Side-chain substitutions in a minibinder against Gluconobacter TonB

The target was the energy transducer TonB from Gluconobacter, possibly a single domain of it: MYSFILAAATGLMLAGSPNLPENSDLQQKPGAGTPEYPIEAFEHGETAKTEVSCDISEAGTPSNCHIAKSNNPHFNASALEFVQRMRYVPARRNGKNIAVPNHIEHVDFTI

The starting design was a minibinder of 73 residues: GRYTFRFLDNNGNFGTLIIEDEHPDEETERMVAEAKAMEEEMRANLEDKEIQERLREALRRLVRYVRRKKRRQ

The predicted pose of the binder on its target:
């Protein structure tokens, strides 16, 4: 049984709408894929929980990414590489796209 | 060759595993083909926890085989 929550963007985000919302949060675009699991860690059953901090520009592009928190440094490079591939629909405030500094992405590795 | 696999972890999230073996032997090729068939089966039924687990185990065996082979060379 599939259980999913359609926390879908409202009808204002539907294709063909001419108006952008006055205020909206960052929304990750598809296309980043999935993070690469380090081969040695996979072999040995290692896992990790990471938090990656990036500044997200008004264009929705991450920059200045760094590991904010990690319980296993063997995964840090993979987590960084993955988050750097992410692209976003920019946050909006008062009708303008804005930058979002220090946006945290959680990248967890389990098997 | 360079073999890329997608798997589902215990939390239902996708991960990617890349295995490189420039001169794969016949056993490597057999294990890769088996894992690829499992990957296709998993894609056809994403709710099947048993195939998810079997794929992860097949990938672990393949990784161990390839890495042990490289350490002996």

The site comprised a target loop from T34 to Y37, a helical patch bearing I39, E40, F42 and E43, and the chain's end around T110 and I111. The binder's second strand ran along the loop, making backbone hydrogen bonds, while its first strand and the following turn reached the chain's end. Its second helix lay across the helical patch.

All structures here were modelled, and every statement about binding is a prediction drawn from those models, with nothing measured. Each variant was built on and compared with the baseline, the best design up to that point. Substitutions always refer to the binder.

Variant 1. I19A with E47M left predicted affinity about the same, and neither was kept. Binder position 19, on the second strand, only grazed the target's I39 as either isoleucine or alanine. Position 47, in a loop, made no lasting contact with the target before or after.

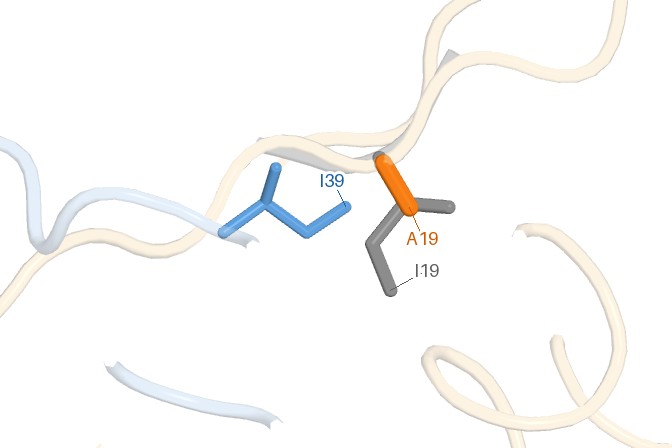
I19A is shown near the target's I39, with the old side chain gray, the new one orange and target residues blue, as in all the close-ups. Here and below, any dashes link polar atoms that lie close in one sampled model; the text goes by what most predictions agree on, which may be fewer bonds.

Variant 2. R56F with R64L, both in the second helix, was expected to reduce affinity. The new phenylalanine kept the arginine's contact with the target's I111 and also reached F42, while the leucine still rested against the target's E43. The contacts did not explain the decline, though removing positive charges near an acidic patch may have contributed. The baseline stayed.

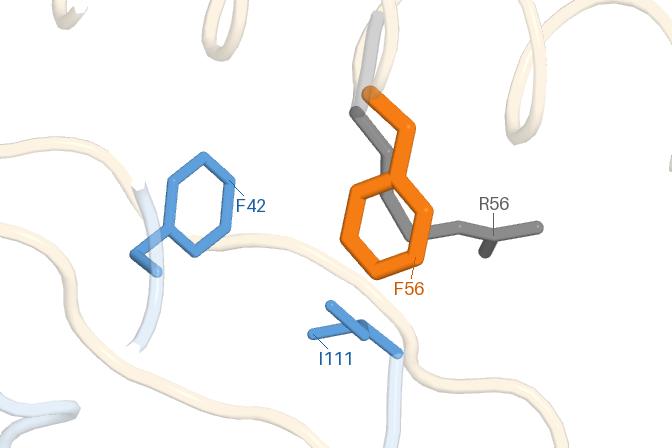
R56F is shown with the target's F42 and I111.

Variant 3. N10K was expected to enhance affinity. In the loop after the binder's first strand, asparagine had hydrogen-bonded to the backbone of the target's I111. With lysine, the bond ran from backbone to backbone, and the residue also lay against I111. The long chain may have suited that nonpolar neighbor, and its positive tip may have complemented the target's terminal carboxylate. This variant became the baseline.

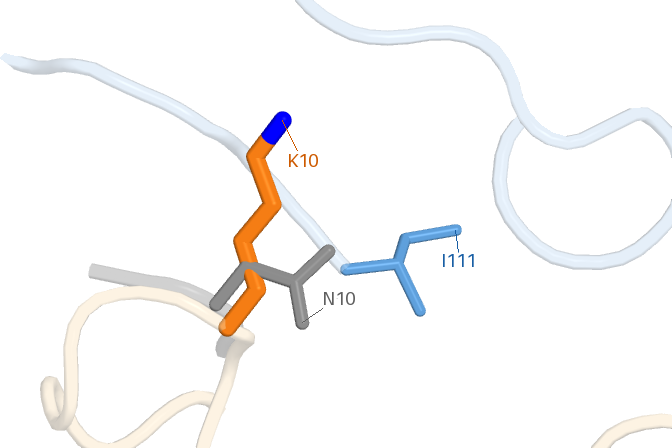
N10K is shown with the target's I111.

Variant 4. T4V made no appreciable difference to predicted affinity and was not adopted. Neither threonine nor the similarly shaped valine engaged the target from this spot on the first strand, so the loss of a hydroxyl probably had little bearing on the interface.

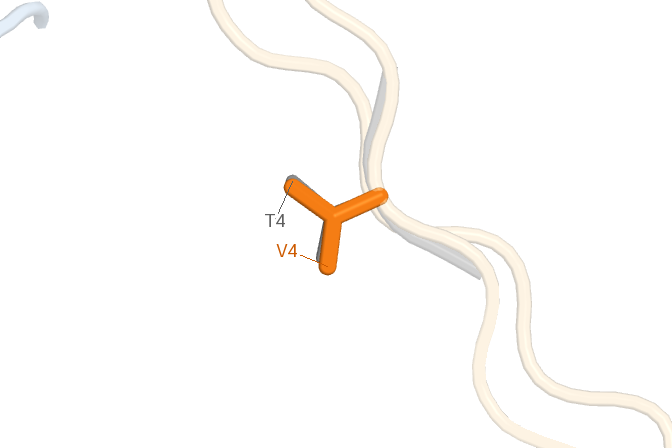
T4V is shown with no target residue close enough to be drawn.

Variant 5. With V63A and R64D, predicted affinity was lower. The binder's V63 had fitted against the target's I39, F42 and E43, whereas alanine reached only I39. Aspartate at 64 put a negative charge beside the target's E43. Despite some new contacts nearby, the binder also lost hydrogen bonds from D9 to the target's T110 and from T16 to P35, along with the salt bridge from R71 to E43. Poorer packing and charge repulsion were both plausible causes, and the pair was dropped.

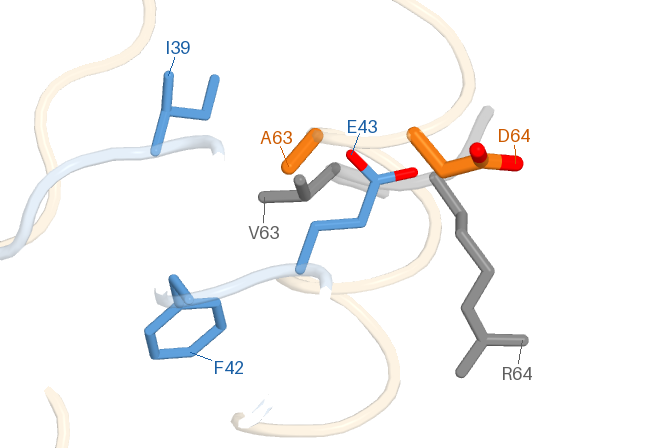
V63A and R64D are shown with the target's I39, F42 and E43.

Variant 6. K10R together with R60H was expected neither to help nor to hurt. Arginine preserved the lysine's contacts with the target's I111 and added a hydrogen bond to its backbone. In the second helix, R60 had only brushed the target's F42, while histidine met E43 and bonded to its backbone. The added bonds brought no net predicted gain, so the baseline kept K10 and R60.

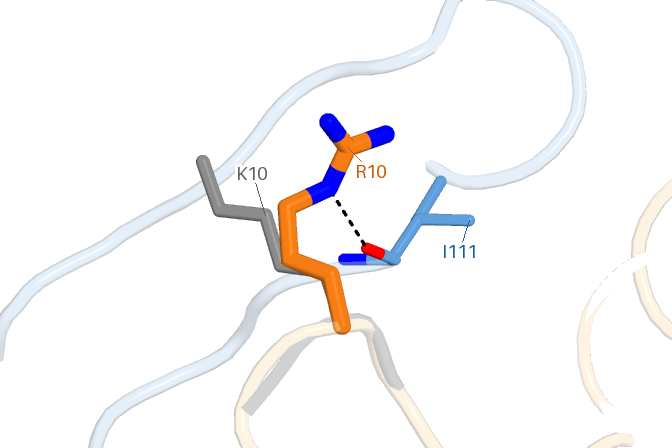
K10R is shown with the target's I111.

Variant 7. F14W with L59V was expected to hurt greatly and was set aside. Tryptophan on the second strand still contacted the target's T34, and valine in the second helix still contacted F42, but the binder's R71 lost its salt bridge to the target's E43. The shorter valine may have covered F42 less well, or the larger ring may have fitted badly. The pairing left the cause open.

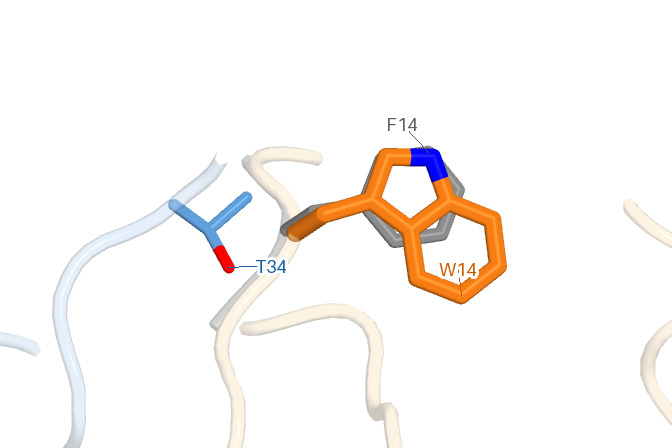
F14W is shown with the target's T34.

Variant 8. Predicted affinity was far lower with L17Y and R67H, and the complex could not be modelled reliably. In the baseline, which was retained, L17 on the second strand sat against the target's I39 and F42, and R67 in the second helix formed salt bridges with E40 and E43. Tyrosine might have crowded the hydrophobic patch, and histidine, shorter and mostly neutral, would be a poor partner for the glutamates. Without a trustworthy structure, both ideas remained conjecture.

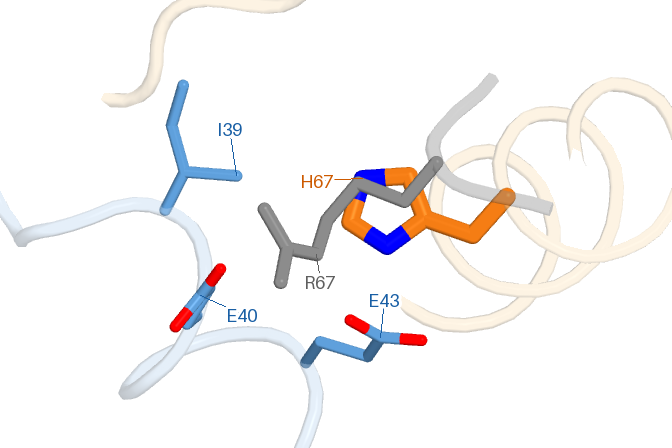
R67H is shown with the target's I39, E40 and E43.

Variant 9. T16V left predicted affinity essentially unchanged. Threonine on the second strand had hydrogen-bonded to the target's T34 and paired through its backbone with P35 and Y37. Valine rested against T34 instead and kept only the backbone bond to Y37. The hydroxyl therefore seemed dispensable, at least when replaced by another branched residue suited to a strand. T16 stayed in the baseline.

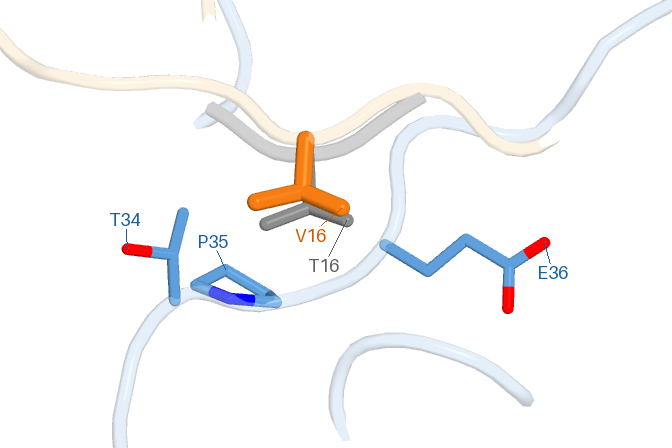
T16V is shown with the target's T34, P35 and E36.

Variant 10. Combining K10Y with L59A was expected to reduce affinity sharply. Tyrosine still touched the target's I111 but lacked the lysine's backbone bond and positive charge. Alanine still touched the target's F42, with much less surface to offer than leucine. Small gains at the target's T110 and E43 did not compensate, and the variant was discarded. As in variant 7, a large predicted loss accompanied shortening of L59, again alongside another substitution.

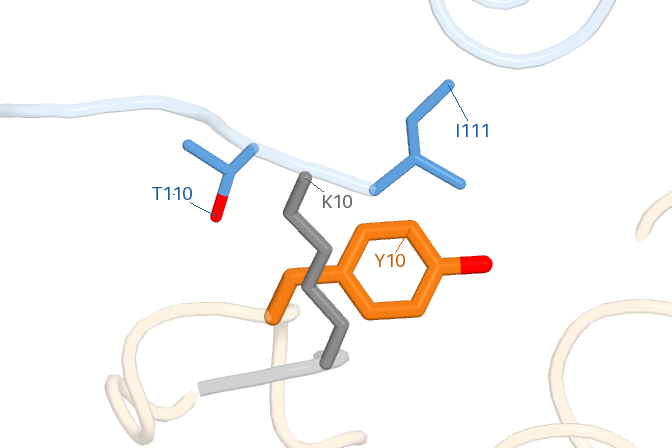
K10Y is shown with the target's T110 and I111.

Variant 11. F7L alone gave a much lower predicted affinity. From the binder's first strand, phenylalanine had contacted the target's aromatic Y37 and F42. Leucine kept F42 and touched I111 but lost Y37. Hydrophobicity alone was apparently not enough, and the ring's size and flat shape probably let it span the gap between the target's rings. F7 was retained.

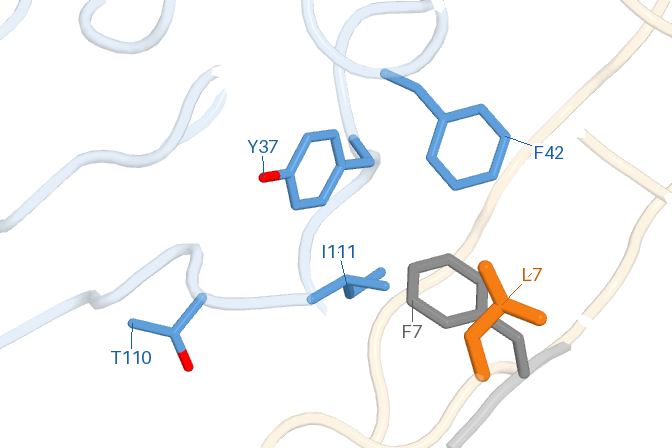
F7L is shown with the target's Y37, F42, T110 and I111.

Variant 12. F7M with T16N was expected to hurt substantially and was not kept. Like leucine, methionine reached the target's F42 and I111 while missing Y37. Asparagine at 16 preserved the hydrogen bonds to the target's T34 and Y37 but lost the backbone bond to P35, and the binder's R71 no longer bridged to E43. Given variant 11, the missing ring was the likelier cause, though T16N could have added to it.

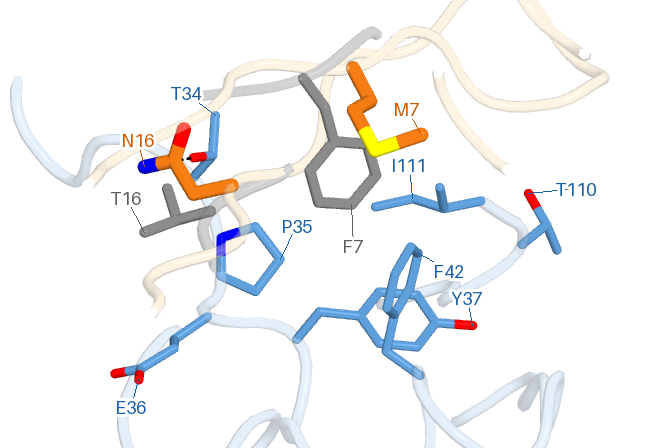
F7M and T16N are shown with the target's T34, P35, E36, Y37, F42, T110 and I111.

Variant 13. For F7N with R60D, predicted affinity was far lower. The small, polar asparagine left the target's Y37 and F42 altogether and only skimmed T34, and the nearby binder residue D9 lost its hold on the target's T110. Position 60 remained marginal to the target's F42, although it now carried a negative charge. The result fitted a need for the ring at position 7, and the baseline stood.

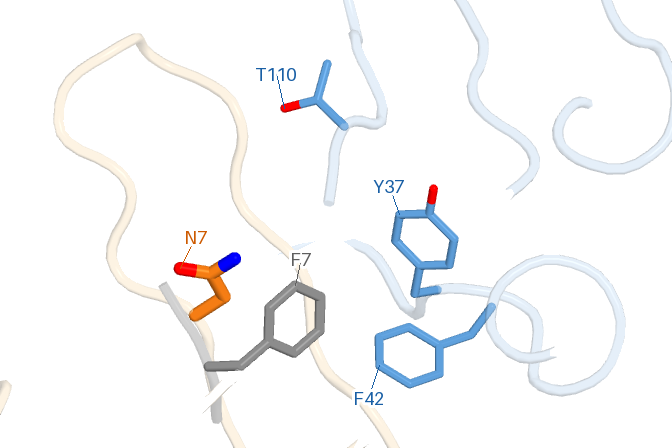
F7N is shown with the target's Y37, F42 and T110.

Variant 14. K10E with G15E was expected to reduce affinity. Glutamate at 10 kept the lysine's contacts with the target's I111, including the backbone bond. On the second strand, G15 had scarcely met the target's T34 and P35, whereas glutamate reached Y37. Since contacts were largely preserved, extra negative charge near the target's D108 and terminal carboxylate was a possible explanation. Neither substitution was carried forward.

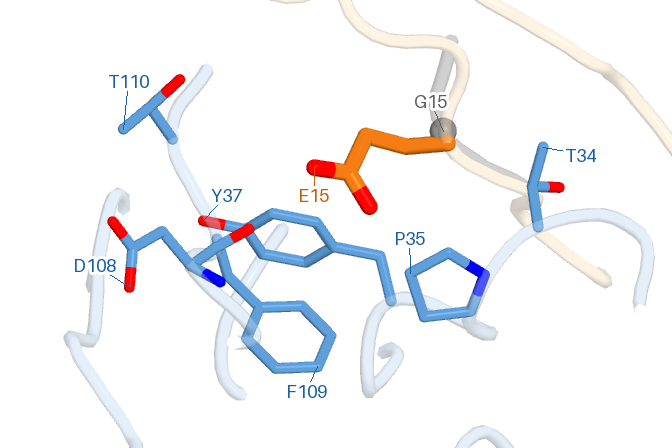
G15E is shown with the target's T34, P35, Y37, D108, F109 and T110.

Variant 15. D9V by itself was expected to hurt considerably. Aspartate on the first strand had hydrogen-bonded to the target's T110 and lain against both T110 and I111. Valine kept only a nonpolar contact with T110. This suggested that the polar bond helped secure the end of the target chain, so an acidic residue could be useful where it had a specific partner. D9 remained.

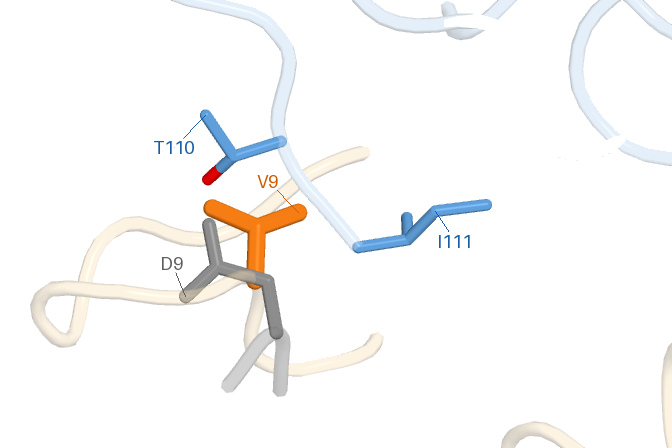
D9V is shown with the target's T110 and I111.

Variant 16. With G15F and E39T, predicted affinity was higher. Where glycine had offered no side chain, phenylalanine settled against the target's P35, Y37 and F109, a ring-rich surface well suited to an aromatic partner. Binder position 39, in the first helix, stayed clear of the target as either residue. G15F was thus the likelier source of the gain, though it was never tried alone. Both substitutions entered the baseline.

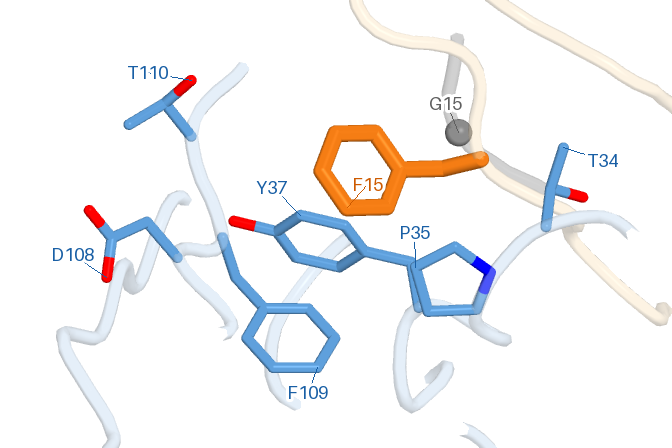
G15F is shown with the target's T34, P35, Y37, D108, F109 and T110.

Variant 17. K10L with T16R was expected to reduce affinity. Leucine touched the target's I111 but lost the backbone bond to it, and the binder's D9 slipped away from I111 too. Arginine at 16 kept the strand pairing, bonded to the backbone of the target's T34 and lay against E36, but it came close to the target's positive R85. Either that repulsion or the loss of lysine could have been responsible, and the baseline was unchanged.

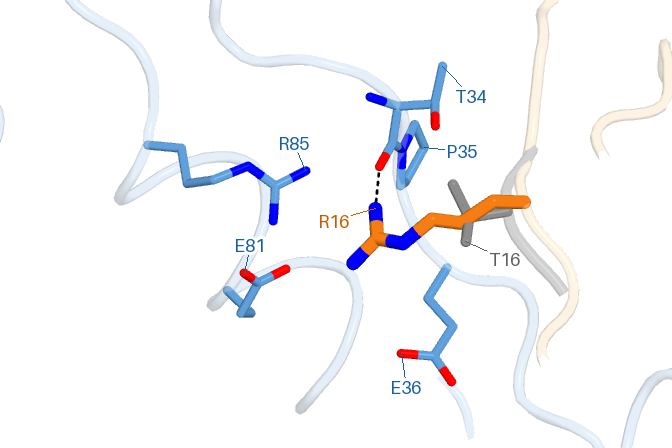
T16R is shown with the target's T34, P35, E36, E81 and R85.

The best design was variant 16, carrying N10K, G15F and E39T. Its interface was modelled with confidence, and its predicted affinity was far higher than that of the start: GRYTFRFLDKNGNFFTLIIEDEHPDEETERMVAEAKAMTEEMRANLEDKEIQERLREALRRLVRYVRRKKRRQ

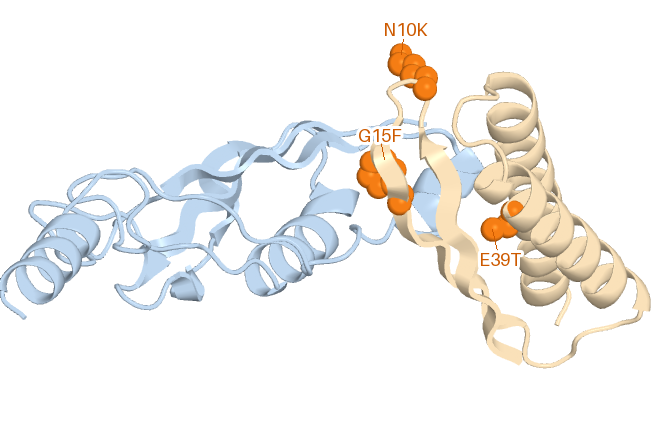
The final complex is shown with the target pale blue, the binder pale orange and the side chains that differ from the start as orange spheres.

The predictions favored a binder that paired its second strand with the target's loop and surrounded the target's Y37 with aromatic rings. Phenylalanine at binder position 7 spanned Y37 and F42, and phenylalanine at 15 covered P35, Y37 and F109. At the target's T110 and I111, the models preferred a hydrogen-bonding aspartate at binder position 9 and a long, positive residue at 10, either lysine or apparently arginine. Position 16 accepted threonine or valine.

Over the helical patch, the favored binder had aliphatic L17, L59 and V63 against the target's I39 and F42, with R67 and R71 facing the acidic E40 and E43 region. Support for these choices was less direct, since it came from paired substitutions or from contacts alone. The predictions argued most clearly against removing the ring at binder position 7 or the polar group at 9. More tentatively, they disfavored shrinking positions 59 and 63, placing negative charge near the target's E43, and placing positive charge near its R85.